# Worked Example: A 68-Residue Minibinder Against a Restriction Endonuclease

The target was a restriction endonuclease, of which the sequence shown may be a single domain.

Target sequence: MMILTHAIPDIVDYKKFKIQEKLKNEVWHFVNQHNIGNRFEFNGTKEQQFVGLIGEIMVKRLFGLDHKFKNGFDGGFDLVYKGLKIDVKTMGRNVDVKDYFVNNFVAHQSKFDCDIYIFCSLNKRKNELTVCGYLSKKELLKLAILHKKGDKRNRTNGTSFIMKTDNYEIENKKLKNIENLFYYLPKI

Starting binder sequence: MKKKEIAYLLIKWLLKQLDESNIEPEIRRVHRRAVRRLGRYLKSGKLTPEETIEIALEINKIHEANLN

Predicted complex (target, then binder):
């Protein structure tokens, strides 16, 4: 498998997409109508579910893929592009992204079958989705900081907390430019 | 006609399709930038003409999917 990586990641040129009101309404309708078994497959709050679906849908549009609303676990990835199994992780925020902002996810999720993680940020005040970049799973496991359950963490405001789960953390500045995926040439 | 010339013509054609389309502007900008960079990779030899044509045709399929 050969992936072209000639483009240097351009962290300051994030791909921003304005979220149309029609899309927001469709996603909220789905989330509210389904009460998606909050303990089974989609364990986040309704707001977290909304944020995740917006990210997934917008990334699918970027790659010319249609989205179908479905209940249920889908094998640990959101889309397939050129045979790559891609999972989209979206953080909800109220500000524009910075290259030092951290993306995190529960480490157990790295056992799911996927090749690529795409990280997004939803600015909820501006209704803008930013595609921050991607890493392969192999690259993520090498570059991310793993914080283990039970570790004490300090917040910048001086308070602290104890990790409830193992989490991977990766800063936006370490991500690769999403445009590189267009140049991926799958093996025959 | 040589494949390198075909690849350049395909790139120019695809840029015109993107520029004339009514797709979401931010998606058009990303795709347009990807196609322009594809041209630079062809010129520098980082991509063969065959690879360039394959990638350009795939971007066109993405574009056509977004026209709906």
């Amino acid at each position: 498998m050969m992936i072209l990586t000639h483009a240097i990641p351009d962290i300051v040129d994030y791909k921003k997409f304005k979220i149309q009101e029609k899309l927001k309404n469709e996603v909220w309708h789905f989330v509210n109508q389904h009460n998606i078994g909050n303990r089974f497959e989609f364990n986040g709050t309704k707001e977290q579910q909304f944020v995740g679906l917006i990210g997934e849908i917008m990334v699918k549009r970027l790659f010319g893929l249609d989205h179908k609303f479905k209940n249920g676990f889908d094998g640990g990835f959101d889309l397939v592009y050129k045979g790559l199994k891609i999972d989209v992780k979206t953080m909800g925020r109220n500000v524009d992204v910075k290259d030092y902002f951290v993306n995190n996810f529960v480490a157990h999720q790295s056992k799911f079958d996927c090749d690529i993680y795409i990280f997004c940020s939803l600015n909820k005040r501006k209704n803008e989705l930013t595609v921050c970049g991607y890493l392969s799973k192999k690259e993520l496991l090498k570059l991310a900081i793993l914080h283990k359950k039970g570790d004490k963490r300090n917040r910048t405001n001086g308070t602290s907390f104890i990790m409830k789960t193992d989490n991977y953390e990766i800063e936006n500045k370490k991500l690769k430019n999403i445009e590189n995926l267009f140049y991926y040439l799958p093996k025959i | 006609m040589k494949k390198k010339e075909i690849a350049y013509l395909l790139i120019k054609w695809l840029l015109k399709q993107l520029d004339e389309s009514n797709i979401e502007p931010e998606i058009r900008r990303v795709h347009r930038r990807a196609v322009r960079r594809l041209g630079r990779y062809l010129k520098s030899g980082k991509l063969t003409p065959e690879e360039t044509i394959e990638i350009a045709l795939e971007i066109n399929k993405i574009h056509e999917a977004n026209l709906n």

Nothing here was measured in a laboratory: the structures were computed, and each effect was called from how a structure prediction model scored the interface.

## 1. Aspartic acid in place of Glu24

The first design placed aspartic acid in place of Glu24, a loop residue just ahead of the binder's second helix. In the starting design, the first incumbent, Glu24 made only loose contact with the target's Phe17, Lys18, Met58 and Arg61.

The Asp24 variant was predicted to behave as a severely compromised binder, and the starting design remained the incumbent. The model no longer placed the binder with confidence, so there were no new contacts to read. The substitution kept the charge and shortened the side chain by one carbon, and the loose contacts of Glu24 do not explain so large a loss.

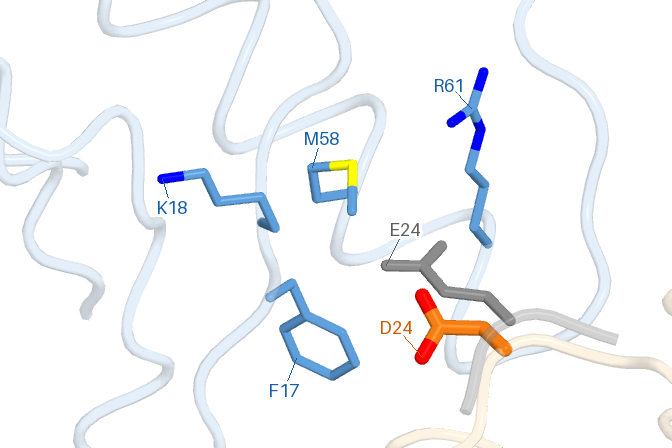
Aspartic acid in place of Glu24, with the old side chain in gray, the new one in orange and target residues Phe17, Lys18, Met58 and Arg61 in blue. Each close-up shows one of several predicted models, with close polar atoms joined by dashes; the text follows the consensus of the predictions, so the two can differ.

## 2. Aspartic acid in place of Glu26, tyrosine in place of His31

Two substitutions on the second helix came together. Glu26, near the start of that helix, lay against the target's Phe17. His31, further along, touched the target's Phe182 and hydrogen-bonded through its side chain to the backbone of the target's Leu62.

For binding to the target, the pair was predicted to be beneficial, and this design became the incumbent. Asp26 stayed against Phe17 and added a side-chain hydrogen bond to the backbone of the target's Lys18. Tyr31 kept the bond to Leu62 and the contact with Phe182, and also touched the Leu62 side chain. The larger aromatic ring probably suited this greasy patch, but the design cannot divide the credit between the two changes.

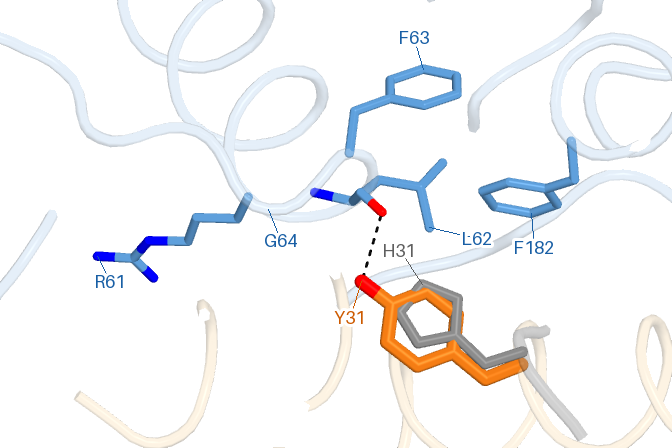
Tyrosine in place of His31, with target residues Arg61, Leu62, Phe63, Gly64 and Phe182.

## 3. Asparagine in place of Asp26, glutamic acid in place of Arg37

The next design put asparagine in place of the new Asp26 and glutamic acid in place of Arg37. Arg37, in the second helix, formed a salt bridge with the target's Glu179 and rested on the target's Ile8 and Tyr183.

By the model's reckoning, this variant was a far weaker binder than the incumbent, which was retained. Asn26 still touched Phe17, but its hydrogen bond moved to the backbone of the target's Lys16. Glu37 kept only Tyr183. Elsewhere, binder Arg33 lost a salt bridge with the target's Asp13. Reversing the charge opposite Glu179 was a likely source of harm, though the paired change prevents a firm assignment.

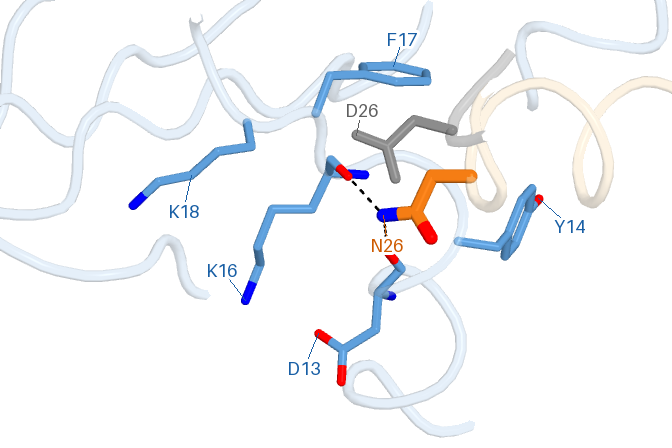
Asparagine in place of Asp26, with target residues Asp13, Tyr14, Lys16, Phe17 and Lys18.

## 4. Leucine in place of Val30, glutamic acid in place of Ala34

Both substitutions fell in the middle of the second helix. Val30 was packed among the target's Lys15, Phe17, Leu62 and Phe182. Ala34 sat against Phe182, and its backbone hydrogen-bonded to the target's Tyr183.

The double variant was predicted to behave as a badly compromised binder, so the incumbent carried on unchanged. Leu30 retained only Lys15 of its four neighbors. Glu34 touched Phe182 and hydrogen-bonded to Tyr183, but it also came up against the target's Glu179. Two negative charges brought close together probably counted against the design, while the separate effect of leucine remained unknown.

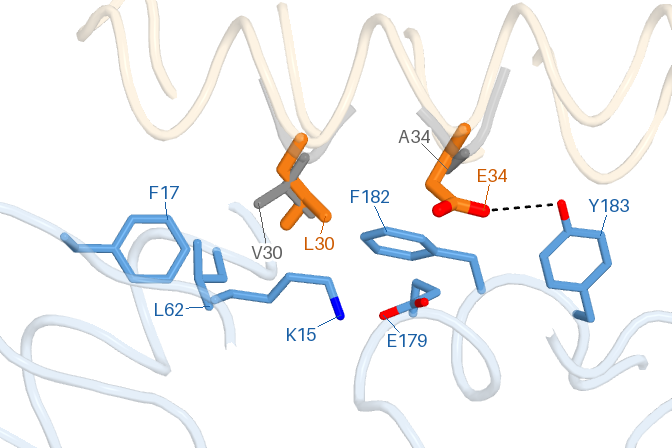
Leucine in place of Val30 and glutamic acid in place of Ala34, with target residues Lys15, Phe17, Leu62, Glu179, Phe182 and Tyr183.

## 5. Proline in place of Asp26, arginine in place of Glu58

Here proline replaced Asp26, which held Phe17 and the Lys18 backbone, and arginine replaced Glu58. Glu58 lay in the third helix, alongside the target's Lys82.

For binding to the target, the combination was predicted to be strongly detrimental, and the incumbent kept its place. Neither new residue could be assigned a trustworthy position. Arginine would have set a positive charge near the positive Lys82, a plausible handicap, but the proline may have mattered as much or more.

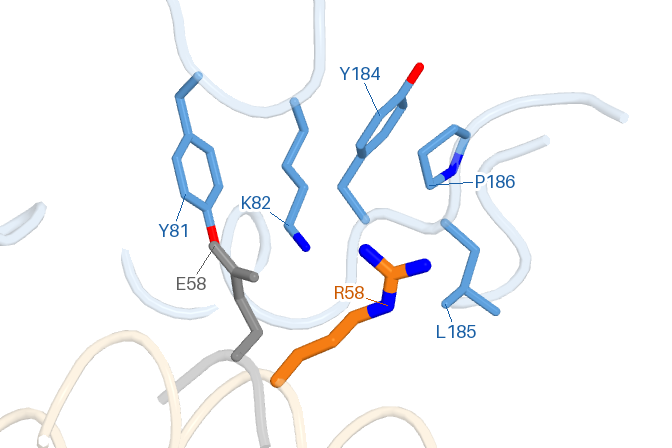
Arginine in place of Glu58, with target residues Tyr81, Lys82, Tyr184, Leu185 and Pro186.

## 6. Leucine in place of Arg33, glutamic acid in place of Arg37

Two arginines of the second helix were replaced at once. Arg33 formed a salt bridge with the target's Asp13 and lay against Glu179, though it also sat near the like-charged Lys15. Arg37 bridged to Glu179 and touched Ile8 and Tyr183.

By the model's reckoning, the double variant was a much weaker binder than the incumbent, which stayed in place. Leu33 came only loosely near Lys15 and Tyr183, and Glu37 only loosely near Tyr183. Binder Val30 also lost Phe182. The likely problem was the removal of both positive charges facing the target's acidic residues; which loss mattered more cannot be told.

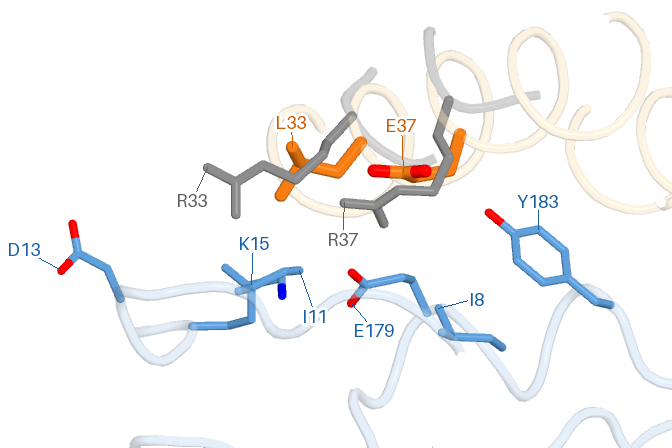
Leucine in place of Arg33 and glutamic acid in place of Arg37, with target residues Ile8, Ile11, Asp13, Lys15, Glu179 and Tyr183.

## 7. Glutamine in place of Ile55, aspartic acid in place of Glu58

Both changes were on the third helix. Ile55 was nestled against the target's Tyr183 and Leu185, and Glu58 lay alongside Lys82.

This variant was predicted to behave as a severely compromised binder, and the incumbent was not displaced. The model gave no reliable placement for either new side chain. Polar glutamine was probably a poor exchange for isoleucine beside Leu185, although the design did not test it alone.

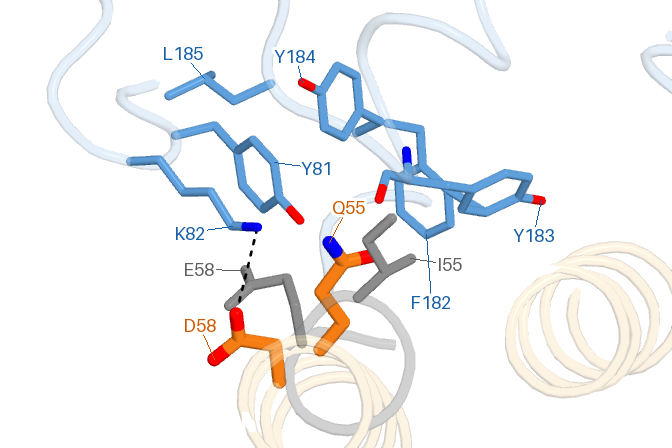
Glutamine in place of Ile55 and aspartic acid in place of Glu58, with target residues Tyr81, Lys82, Phe182, Tyr183, Tyr184 and Leu185.

## 8. Isoleucine in place of Glu51

A single substitution put isoleucine in place of Glu51, early in the third helix, where the glutamic acid rested against the target's Leu185.

For binding to the target, this change was predicted to be highly detrimental, and the incumbent stood. The interface was no longer modelled with confidence. A greasy residue might have been expected to suit Leu185, so the contacts offer no explanation for the loss.

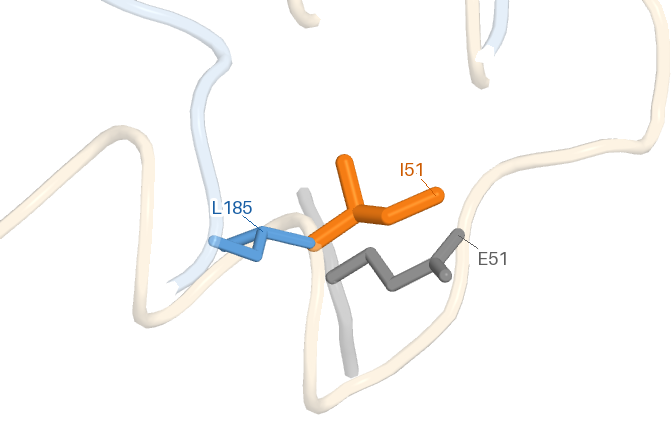
Isoleucine in place of Glu51, laid onto the earlier design's pose, with target residue Leu185.

## 9. Tryptophan in place of Asp26

Position 26 was now changed alone, with tryptophan in place of Asp26. The incumbent's aspartic acid touched Phe17 and hydrogen-bonded to the backbone of Lys18.

By the model's reckoning, the Trp26 variant was a far weaker binder than the incumbent, which was kept. No dependable pose emerged. Tryptophan is much bulkier and carries no negative charge, so it was probably a poor fit for a site lined by Lys16 and Lys18, even with Phe17 close by.

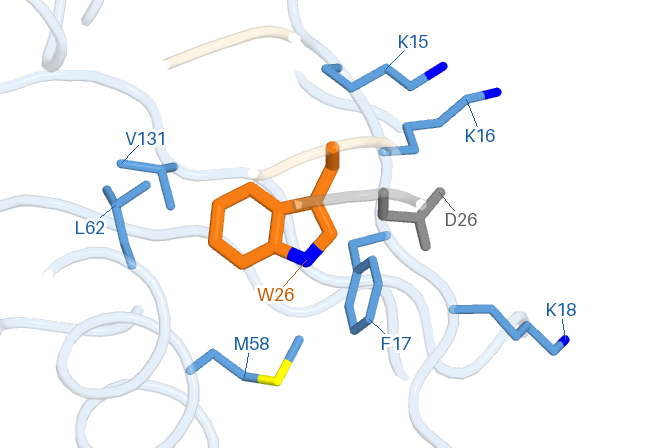
Tryptophan in place of Asp26, with target residues Lys15, Lys16, Phe17, Lys18, Met58, Leu62 and Val131.

## 10. Proline in place of Arg33, lysine in place of Glu58

This design joined proline in place of Arg33, the partner of Asp13 and neighbor of Glu179, to lysine in place of Glu58, the neighbor of Lys82.

The double variant was predicted to behave as a gravely compromised binder, and the incumbent was left as it was. Neither residue settled into a credible position. Proline within a helix tends to disrupt it, which may be reason enough, but lysine facing Lys82 could also have contributed.

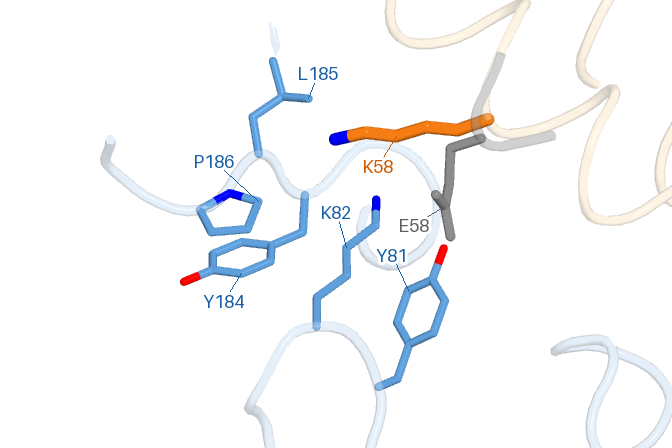
Lysine in place of Glu58, with target residues Tyr81, Lys82, Tyr184, Leu185 and Pro186.

## 11. Glutamine in place of Asp26, asparagine in place of Leu47

Glutamine took the place of Asp26, and asparagine that of Leu47. Leu47, in the loop between the second and third helices, had no steady contact with the target in the incumbent.

For binding to the target, the pair was predicted to be strongly detrimental, and the incumbent held. Gln26 still touched Phe17 but lost the hydrogen bond to Lys18, while Asn47 only grazed Tyr183. Binder Val30 and Arg33 shifted toward the target's Tyr14, and Arg33 gave up its salt bridge with Asp13. Losing the negative charge at position 26 probably hurt, but the share due to Asn47 is unknown.

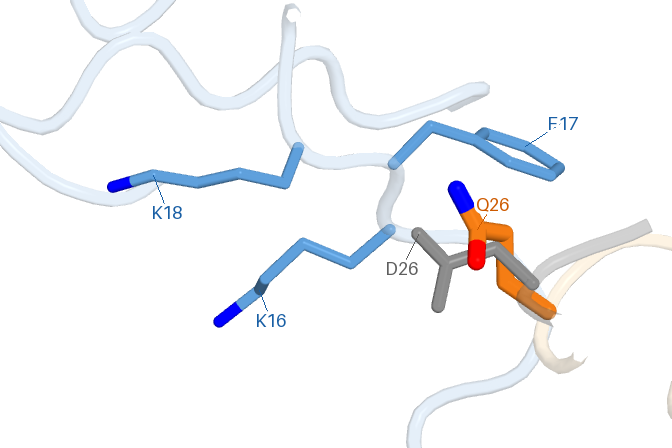
Glutamine in place of Asp26, with target residues Lys16, Phe17 and Lys18.

## 12. Serine in place of Lys2, serine in place of Arg33

Two serines were introduced. Lys2, in the loop at the start of the chain, had no steady target contact. Arg33 bridged to Asp13 and lay against Glu179, with Lys15 uncomfortably near.

By the model's reckoning, this variant was a stronger binder than the incumbent, and it took over that role. Ser2 still touched nothing, whereas Ser33 hydrogen-bonded to Glu179. Elsewhere, the backbone of binder Leu38 gained a hydrogen bond to Tyr183, Leu47 reached Tyr183, and Ile59 met Phe182. Serine could keep a polar link to Glu179 without arginine's repulsion from Lys15, a likely but unisolated benefit.

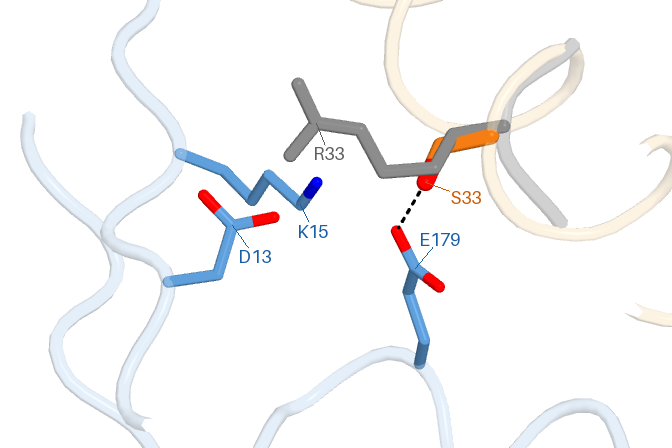
Serine in place of Arg33, with target residues Asp13, Lys15 and Glu179.

## 13. Glutamine in place of Asp26, phenylalanine in place of Leu38

Glutamine was tried again at position 26, this time with phenylalanine in place of Leu38. Leu38, in the second helix, lay against Tyr183 and hydrogen-bonded to it through its backbone.

The double variant was predicted to behave as a severely compromised binder, and the serine-bearing incumbent remained. Gln26 kept both Phe17 and the Lys18 hydrogen bond. Phe38 touched Phe182 and Tyr183, but its backbone bond was gone, as was that of binder Ala34. Val30 lost Phe182 as well. The bulkier phenylalanine may have disturbed the packing around it, though glutamine's part cannot be excluded.

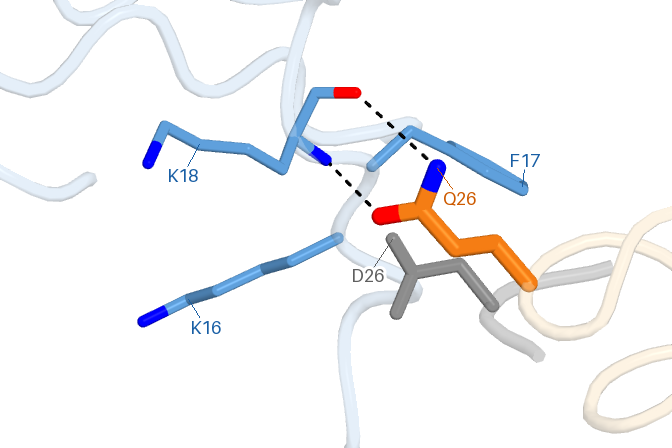
Glutamine in place of Asp26, with target residues Lys16, Phe17 and Lys18.

## 14. Isoleucine in place of Leu38, glutamine in place of Ile59

Isoleucine replaced Leu38, and glutamine replaced Ile59, a third-helix residue resting on Phe182.

For binding to the target, the two together were predicted to be strongly detrimental, and the incumbent was retained. Ile38 still touched Tyr183 but without the backbone hydrogen bond, and Gln59 still touched Phe182. Binder Leu47 lost Tyr183, and Glu58 lost Lys82. Polar glutamine was probably less at home than isoleucine against an aromatic ring, but the damage cannot be apportioned.

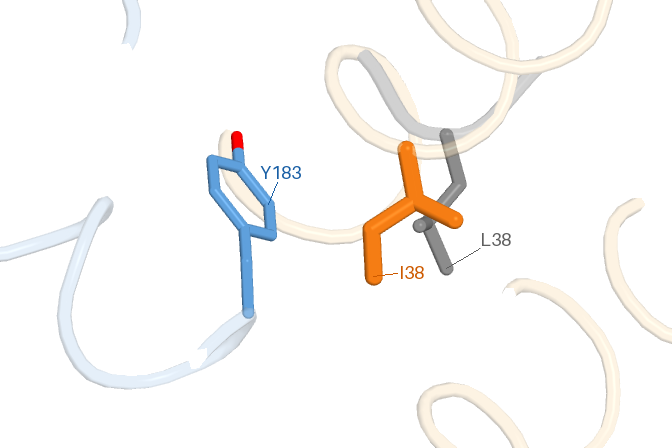
Isoleucine in place of Leu38, with target residue Tyr183.

## 15. Aspartic acid in place of Glu58

Aspartic acid returned at position 58, now without a companion. In the incumbent, Glu58 lay against Lys82 but formed no salt bridge with it.

The Asp58 variant was predicted to behave as an improved binder and became the incumbent. Asp58 formed a salt bridge with Lys82 and a hydrogen bond to the target's Tyr81, while binder Ile62 lost its contact with Tyr81. The shorter acid apparently paired better with Lys82. Its success alone also casts suspicion on glutamine at position 55 in Design 7, although the incumbent there was different.

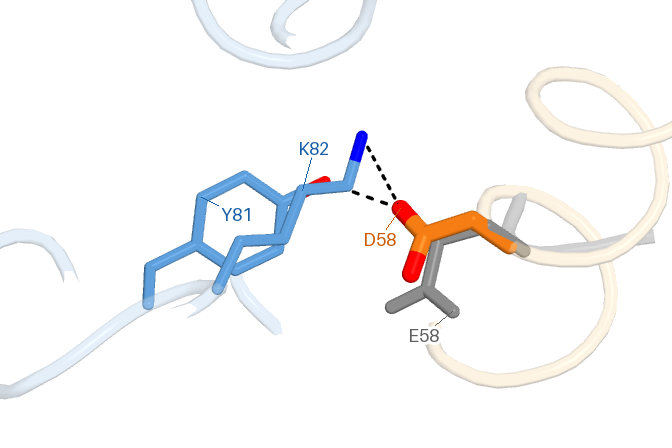
Aspartic acid in place of Glu58, with target residues Tyr81 and Lys82.

## The best design and what this target wants

Design 15 was the overall best, and was predicted to be a far stronger binder than the starting design. It carried Ser2, Asp26, Tyr31, Ser33 and Asp58.

Final binder sequence: MSKKEIAYLLIKWLLKQLDESNIEPDIRRVYRSAVRRLGRYLKSGKLTPEETIEIALDINKIHEANLN

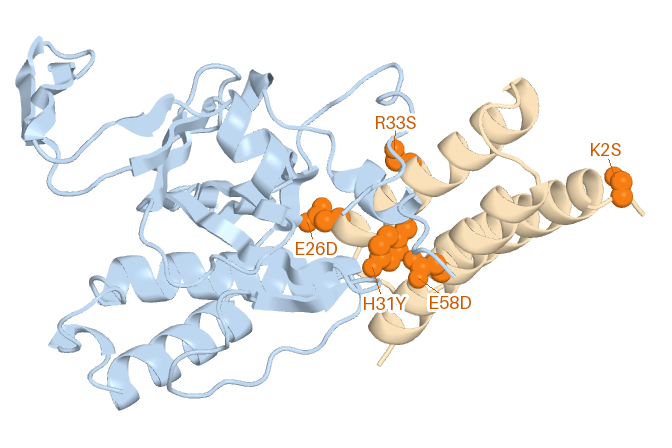
The whole final complex, with the target in pale blue, the binder in pale orange and the side chains that differ from the start shown as orange spheres.

The predictions favor a binder that covers a greasy, aromatic surface and matches the charges around it. In the final model, Ile27, Val30, Tyr31, Ala34, Leu38 and Tyr41 of the second helix, with Ile55, Ile59 and Ile62 of the third, cover the target's Phe17, Leu62, Phe182, Tyr183 and Leu185. Positions 30, 34, 38, 55 and 59 call for the present nonpolar residues: every replacement tried there fared far worse, though always in company.

Position 26 favors aspartic acid, beside Lys16 and Lys18. Tryptophan failed there alone; asparagine, glutamine and proline failed in pairs. Position 58 also favors aspartic acid, to meet Lys82, and positive residues there are best avoided, if with less certainty. Arg37 should probably stay positive opposite Glu179, and a small polar serine looks suitable at position 33.

Glu24 and Glu51 are best left alone, since single substitutions at each were predicted to be very costly for reasons the contacts do not reveal. Above all, the predictions advise against placing like charges together, or trading well-packed nonpolar side chains for polar ones.